User: The target is cysteine dioxygenase type I, an iron enzyme that oxidizes cysteine.

Target sequence: MAKHMQHLKALREIAFDYGVGEHPDLATMARELSRAVYQNKQALDADLADLRTRDQGFERWFVAQRSKPEISVLVMAWPANHATPIHDHNGLWGLELALHGALEVESWDRAEDGKILRLTGRDWLGPGDVTWFDADDRYAHRCRNLSRHETALTLHVYGGDLAQYFTYEEAGEAGQWTRNAQRSSIAGRLYA

Starting minibinder: MSKEELKALYRAYRDARRRYVRAILNGASSEERERYYEAFFEAHAALIDADETFDFREWRRLLR

Predicted starting complex, target first:
């Protein structure tokens, strides 16, 4: 596999350039990442081809981290049919960009003092589409690869190290939710 | 560009994305998926280039 990930590096640089201050302009970051994807789609596909064919389950691949301000950049591989649980992002702001394939994002709000979750929307992401959220401990979502046959890829930018987060499941009775602590795992590093 | 022209670009993008996503869901050939992706790519790029304020989230809500 070639180690020349220069088009992934361009995405990383946009994340770092726009991820400044306490409250970064995530809408602008999203627009610039979108633009970079459509300008570089074929080259990005080539850079990430081996990741699409690994078939090792859901994987998080580390791309870069900056300590001041703290930013993490990862690529995630979504096997066919894979869906996450509903999960939060430990109060961090975040941005998730589709690089390959198609995903569904199901957005949820932690309502009534955190006792329940309420569905607030669904959206589809094709390559270049972005979903983002401000630093907010009420926001949660579930993401799903829409393909039954192929791996999807996404780039993720977080305002910190997302080492811990929570997942949420509705119990057997409607309206009863459980909250489970989780730790993220990293499959490896992509050098950009 | 007028507000009505931006709405038209957003609808074109949404419709092209829907066709691309349906091709994925239906297991269309690589050739068919690529054609749908190219249409989606062109509509998406046109919308991003036209909205210098990047009011994309508001348009998404308004035109669901």
């Amino acid at each position: 596999m070639a180690k020349h990930m220069q088009h992934l590096k361009a995405l990383r640089e946009i994340a770092f350039d726009y991820g400044v201050g306490e409250h970064p302009d995530l809408a602008t970051m999203a627009r610039e990442l979108s633009r970079a994807v459509y300008q570089n789609k074929q080259a990005l596909d080539a850079d990430l081809a081996d990741l699409r064919t690994r078939d090792q389950g859901f994987e998080r691949w580390f791309v870069a981290q900056r300590s001041k301000p703290e930013i993490s950049v990862l690529v995630m591989a979504w096997p066919a049919n894979h869906a996450t649980p509903i999960h939060d992002h430990n109060g961090l702001w975040g941005l998730e960009l589709a690089l390959h394939g198609a995903l569904e994002v199901e957005s949820w709000d932690r309502a009534e003092d955190g006792k329940i979750l309420r569905l607030t929307g669904r959206d589809w992401l094709g390559p270049g589409d972005v979903t983002w959220f401000d630093a907010d401990d009420r926001y949660a979502h579930r993401c799903r690869n829409l393909s039954r046959h192929e791996t999807a890829l996404t780039l993720h930018v977080y305002g910190g190290d997302l080492a811990q987060y929570f997942t949420y499941e509705e119990a057997g009775e409607a309206g009863q939710w459980t909250r489970n602590a989780q730790r993220s795992s990293i499959a490896g590093r992509l050098y950009a | 560009m007028s507000k009505e022209e931006l709405k038209a670009l957003y609808r074109a993008y949404r419709d092209a994305r829907r066709r691309y996503v349906r091709a994925i869901l239906n297991g269309a050939s690589s050739e068919e998926r690529e054609r749908y992706y190219e249409a989606f790519f062109e509509a998406h790029a046109a919308l991003i280039d036209a909205d210098e304020t990047f009011d994309f989230r508001e348009w998404r809500r308004l035109l669901r």

Where does the binder sit?

Advisor: Its three helices cover a target helix bearing Arg31, Arg35 and Tyr38, the strands and turn from Asp123 to Asp134, and loops around Gly101 and Arg148. All structures and outcomes here are computed predictions about the interface, not measurements.

User: What happens on changing the binder's leucine 25 to isoleucine?

Advisor: The candidate is more likely to bind, by the model, and becomes the parent for further edits. In the first helix, Leu25 touches only the target's Leu146, while Ile25 also reaches Trp124. Binder Val21 gains target Ala102, although binder Ile48 loses Tyr38. Branching nearer the backbone may fit this hydrophobic patch better.

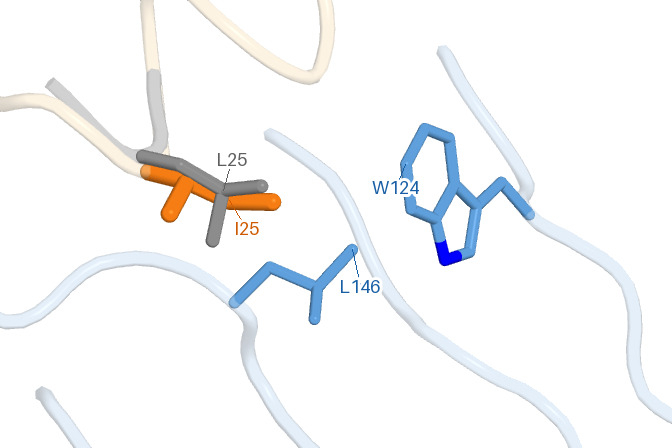
Leucine 25 to isoleucine, with the old side chain gray, the new one orange, and target Trp124 and Leu146 blue. These views use one predicted model apiece and draw its polar contacts as dashes; the discussion ignores those that don't recur across predictions.

User: And arginine 57 to lysine?

Advisor: Predicted binding is about the same, so the parent stays. In the third helix, both side chains lie against the target's Trp132, and lysine hydrogen-bonds to its backbone. One long, positive residue apparently substitutes for another.

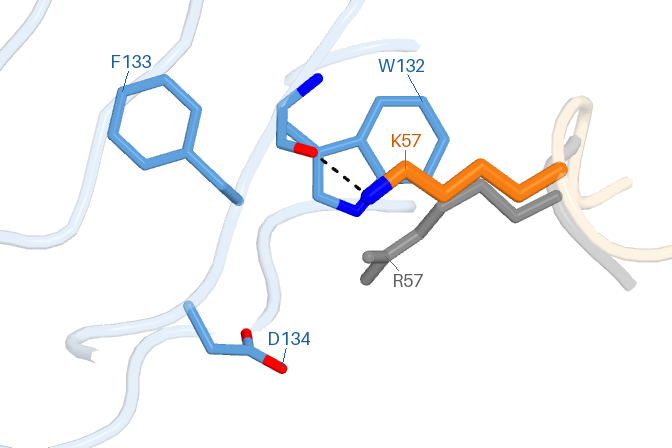
Arginine 57 to lysine, beside target Trp132, Phe133 and Asp134.

User: What about arginine 57 to glutamate?

Advisor: Again the model sees little difference, and Arg57 remains. Glutamate has no lasting contact with the target, which suggests that touching Trp132 from here contributes little.

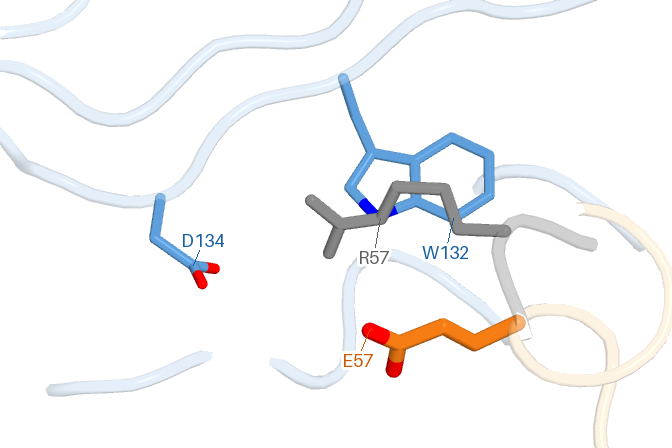
Arginine 57 to glutamate, with target Trp132 and Asp134.

User: How about asparagine 26 to arginine together with histidine 44 to leucine?

Advisor: By the model, this candidate is more likely to bind, and it becomes the parent. In the first helix, Asn26 has no steady partner, while Arg26 grazes the target's Arg148. In the second, His44 meets target Gly128 and Asp129, whereas Leu44 meets Gly128 and Tyr38. Binder Phe41 and Ile48 gain contacts too, though salt bridges to target Asp123 disappear. Better hydrophobic packing is a plausible cause, but neither edit can be credited alone.

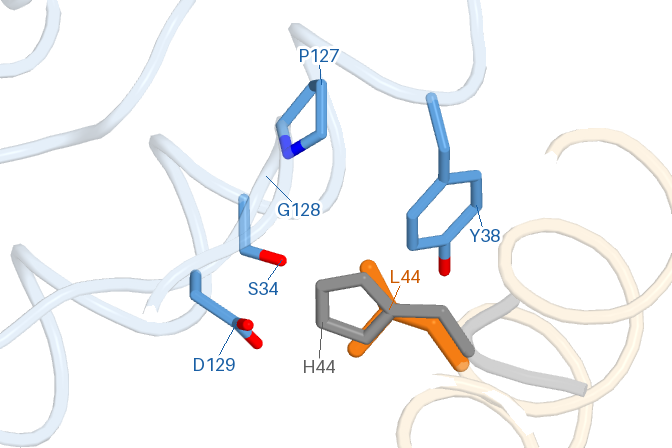
Histidine 44 to leucine, among target Ser34, Tyr38, Pro127, Gly128 and Asp129.

User: What does phenylalanine 40 to tyrosine do?

Advisor: It leaves the modelled chance of binding about level and is not kept. Either ring in this second-helix position rests on the target's Gly126 and Pro127. Tyrosine adds hydrogen bonds to their backbone and to Asp129, perhaps only repaying the cost of taking its hydroxyl out of water.

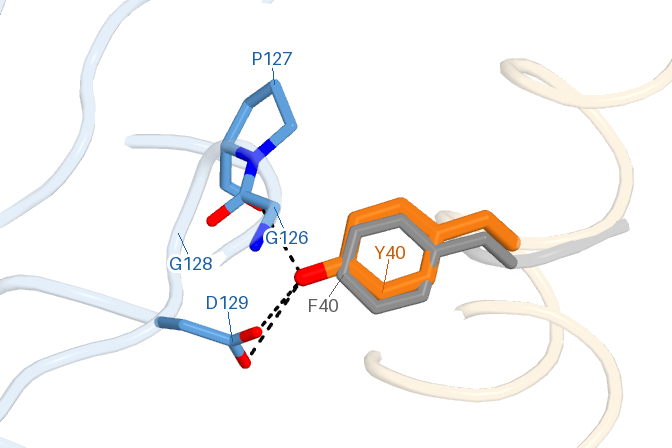
Phenylalanine 40 to tyrosine, against target Gly126 through Asp129.

User: And aspartate 49 to methionine?

Advisor: The model makes this candidate far less likely to bind, so Asp49 stays. From the second helix, aspartate forms a salt bridge with the target's Arg35 and a hydrogen bond with Tyr38. Methionine merely brushes Tyr38, and binder Phe41, Leu44 and Ile48 lose some packing. The carboxylate probably helps seat this helix.

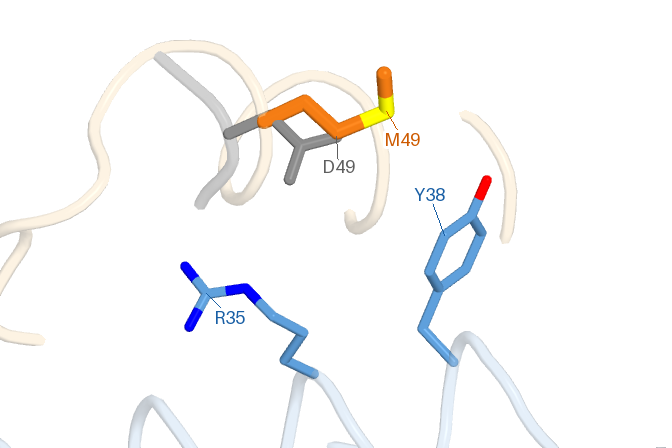
Aspartate 49 to methionine, near target Arg35 and Tyr38.

User: What of glutamate 52 to aspartate with phenylalanine 54 to leucine?

Advisor: Binding is predicted to be far less likely, and the pair is dropped. Both loop positions keep their backbone hydrogen bonds to the target's Arg31, so their own contacts don't explain it. Elsewhere, binder Phe41 loses target Lys41 and Pro127, and binder Phe56 loses Ala30, although binder Arg17 gains contacts.

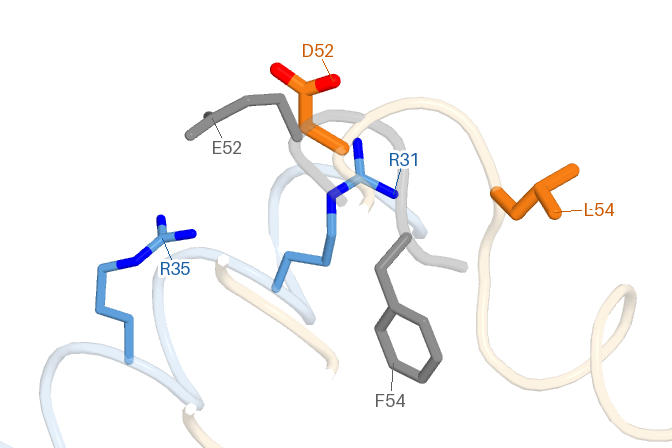
Glutamate 52 to aspartate and phenylalanine 54 to leucine, with target Arg31 and Arg35.

User: And glutamate 52 to aspartate alone?

Advisor: It is about as likely to bind as the parent, by the model, and is not adopted. The backbone bond to target Arg31 survives the shorter side chain. This implicates Leu54, alone or in combination, in the pair's decline. The Phe54 ring may support the loop's shape.

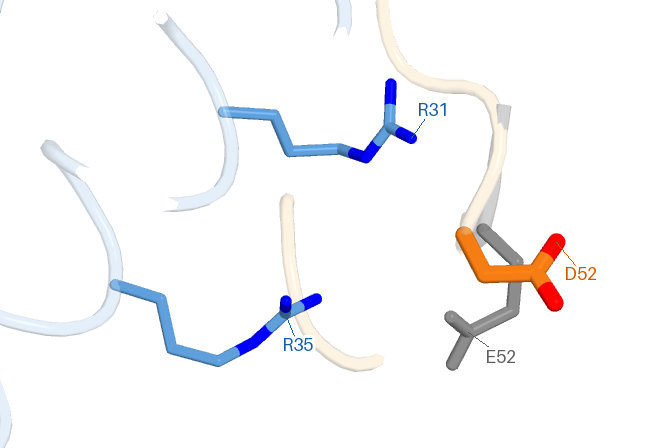
Glutamate 52 to aspartate, beside target Arg31 and Arg35.

User: How do arginine 22 to glutamate and phenylalanine 41 to isoleucine fare together?

Advisor: The prediction hardly moves, so the parent stands. Position 22, in the first helix, touches the target's Trp124 with either charge. In the second helix, Phe41 spans target Val37, Tyr38, Lys41 and Pro127, while isoleucine reaches only Tyr38. That broad coverage may be dispensable, or gains at binder Arg17 and Tyr37 may compensate.

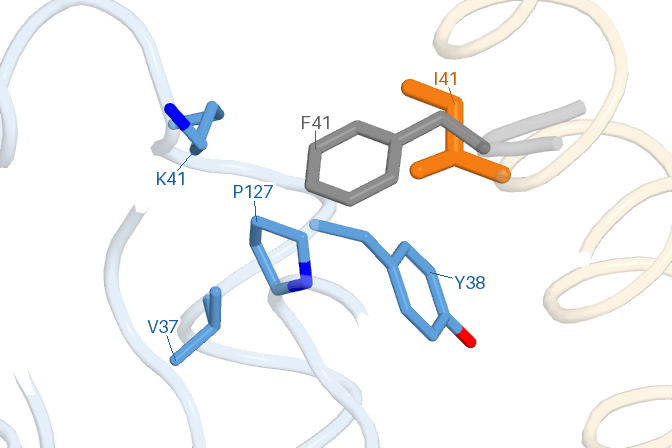
Phenylalanine 41 to isoleucine, with target Val37, Tyr38, Lys41 and Pro127.

User: What about tyrosine 37 to glutamate plus arginine 57 to tyrosine?

Advisor: This candidate is less likely to bind, by the model, and neither edit is kept. Tyr37, in the second helix, hydrogen-bonds to the target's Lys41 and leans on Pro127; glutamate makes a salt bridge with Lys41 but leaves Pro127. Tyr57 still touches target Trp132, but lacks the bond to its backbone and the salt bridge to Asp134 that Arg57 makes in this parent. Binder Tyr20 and Asp49 also lose hydrogen bonds. Either edit could be responsible.

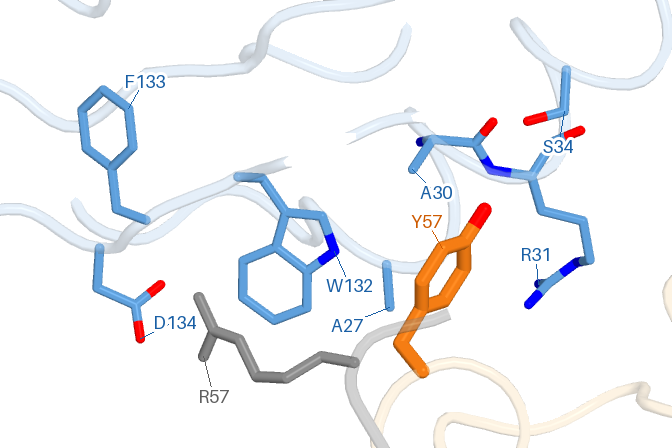
Arginine 57 to tyrosine, with target residues including Arg31, Trp132 and Asp134.

User: And arginine 33 to glutamate?

Advisor: Modelled binding is essentially unchanged, and Arg33 stays. A salt bridge from the second helix to the target's Glu150 gives way to neighboring negative charges, and binder Tyr20 loses its bond to target Gly101. The contacts would suggest a penalty; perhaps water screens the charges.

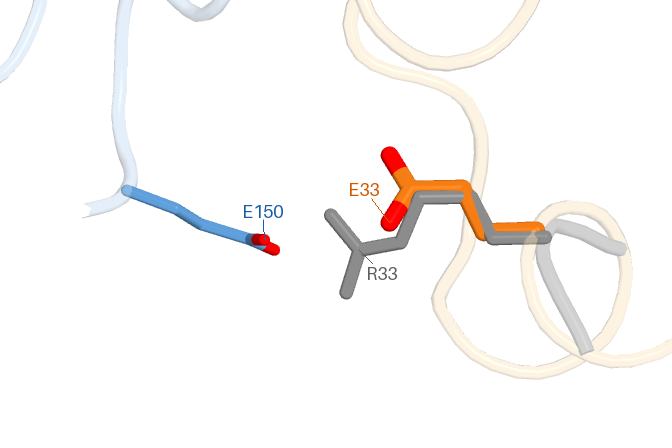
Arginine 33 to glutamate, near target Glu150.

User: What follows from phenylalanine 41 to aspartate?

Advisor: The model finds binding about equally likely, and the parent is retained. Of the ring's target partners, aspartate keeps only Tyr38, as isoleucine does. A large aromatic side chain seems unnecessary here, however much surface it touches.

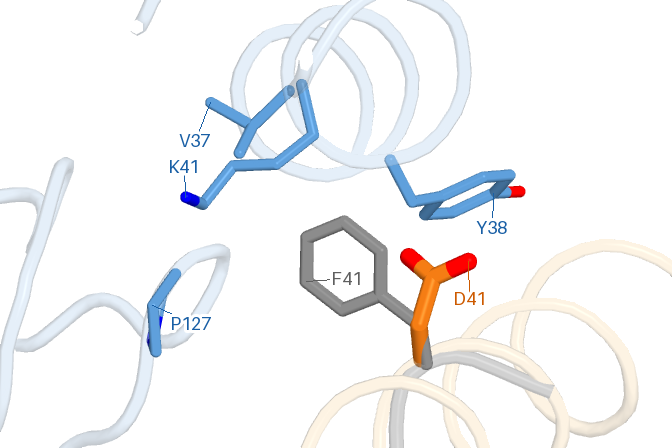
Phenylalanine 41 to aspartate, among target Val37, Tyr38, Lys41 and Pro127.

User: How about arginine 33 to lysine?

Advisor: The predicted outcome is a tie, so the parent carries on. Lysine preserves the positive charge and the salt bridge to target Glu150. Binder Ile25 loses a backbone hydrogen bond to target Arg148, at no evident cost.

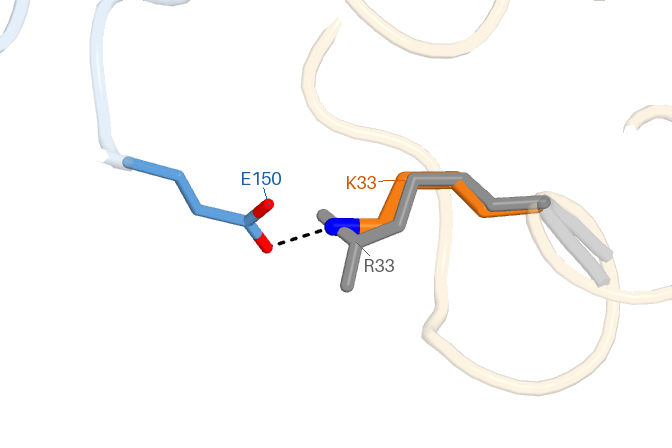
Arginine 33 to lysine, beside target Glu150.

User: What does isoleucine 48 to aspartate do?

Advisor: It makes binding less likely, by the model, so Ile48 remains. From the second helix, isoleucine nestles against the target's Arg31 and Tyr38. Aspartate adds salt bridges to Arg31 and Arg35 and a hydrogen bond to Tyr38, while binder Tyr13 and Phe41 lose packing. Partly burying a charge next to binder Asp49 may cost more than those bonds return.

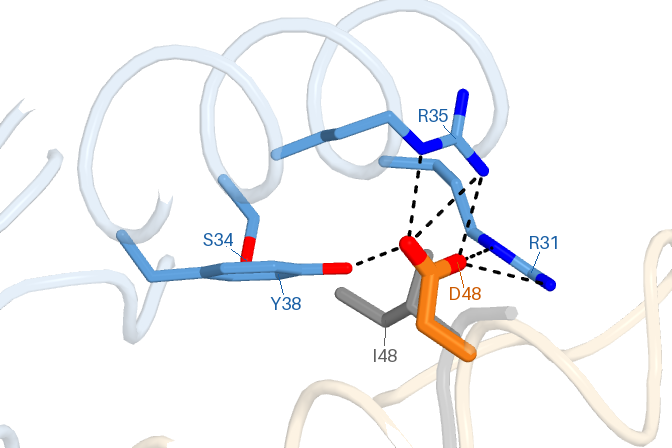
Isoleucine 48 to aspartate, with target Arg31, Ser34, Arg35 and Tyr38.

User: And tyrosine 20 to leucine?

Advisor: The candidate is computed to be less likely to bind and is set aside. Tyr20, in the first helix, lies against the target's Gly101 and Pro127 and hydrogen-bonds to the Gly101 backbone. Leucine only skims Pro127. Since that bond also vanishes without penalty in the Glu33 candidate, the ring's reach and packing may matter more.

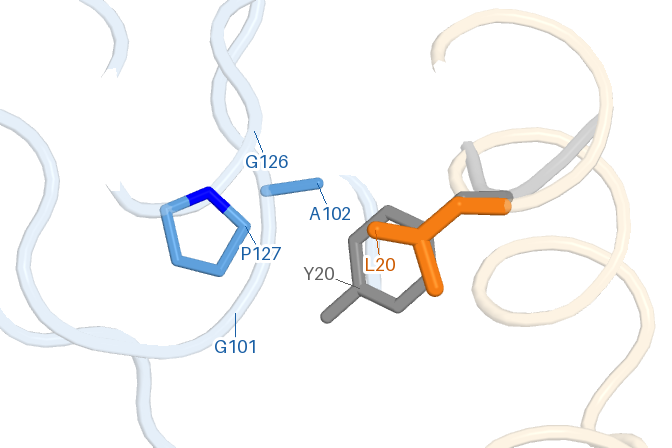
Tyrosine 20 to leucine, near target Gly101, Ala102, Gly126 and Pro127.

User: What about arginine 33 to tyrosine?

Advisor: By the model, binding is neither more nor less likely, and the parent stays. Tyrosine trades the salt bridge with target Glu150 for a glancing contact with His100. Positive, negative and aromatic residues all fare alike here, suggesting the bridge adds little.

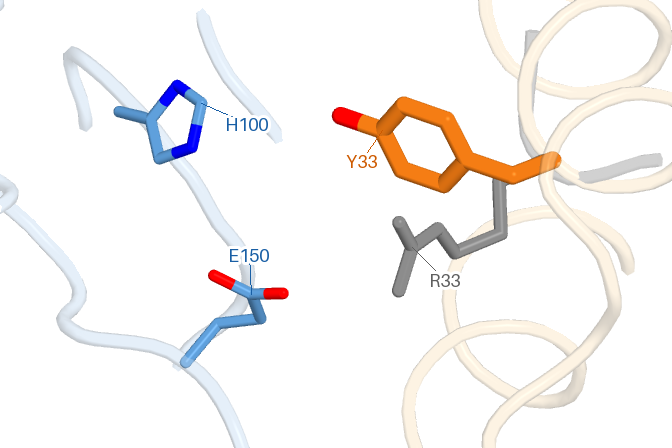
Arginine 33 to tyrosine, with target His100 and Glu150.

User: Which design is best overall?

Advisor: The one carrying leucine 25 to isoleucine, asparagine 26 to arginine and histidine 44 to leucine. By the model, it is far more likely to bind than the start, and its interface is predicted with confidence.

Final sequence: MSKEELKALYRAYRDARRRYVRAIIRGASSEERERYYEAFFEALAALIDADETFDFREWRRLLR

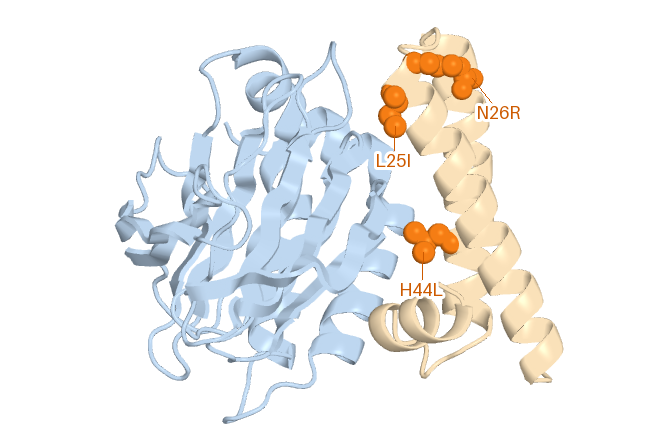
The final complex, with the target pale blue, the binder pale orange and side chains that differ from the start as orange spheres.

User: What does this target want from a binder?

Advisor: The predictions favor hydrophobic packing with well-placed polar groups. On the binder, that means isoleucine at 25 against target Trp124 and Leu146, a tyrosine ring at 20 against Gly101 and Pro127, a nonpolar side chain at 48 beside Arg31 and Tyr38, and a carboxylate at 49 facing Arg35 and Tyr38. They also favor binder Leu44 and Arg26 as a pair, and probably phenylalanine at 54. Binder Tyr13, Arg17 and Phe56 all meet target Asp129, but no edit tests them.

Binder positions 33 and 41 tolerate varied chemistry, as does 57 when edited alone in an earlier parent, while 40 and 52 accept close relatives. The predictions argue against swapping the charge at 49 for a hydrophobic chain, putting an acid at 48, shrinking the ring at 20 or probably 54, and combining Glu37 with Tyr57. Extra salt bridges and hydrogen bonds do not by themselves improve predicted binding, especially where they replace nonpolar packing.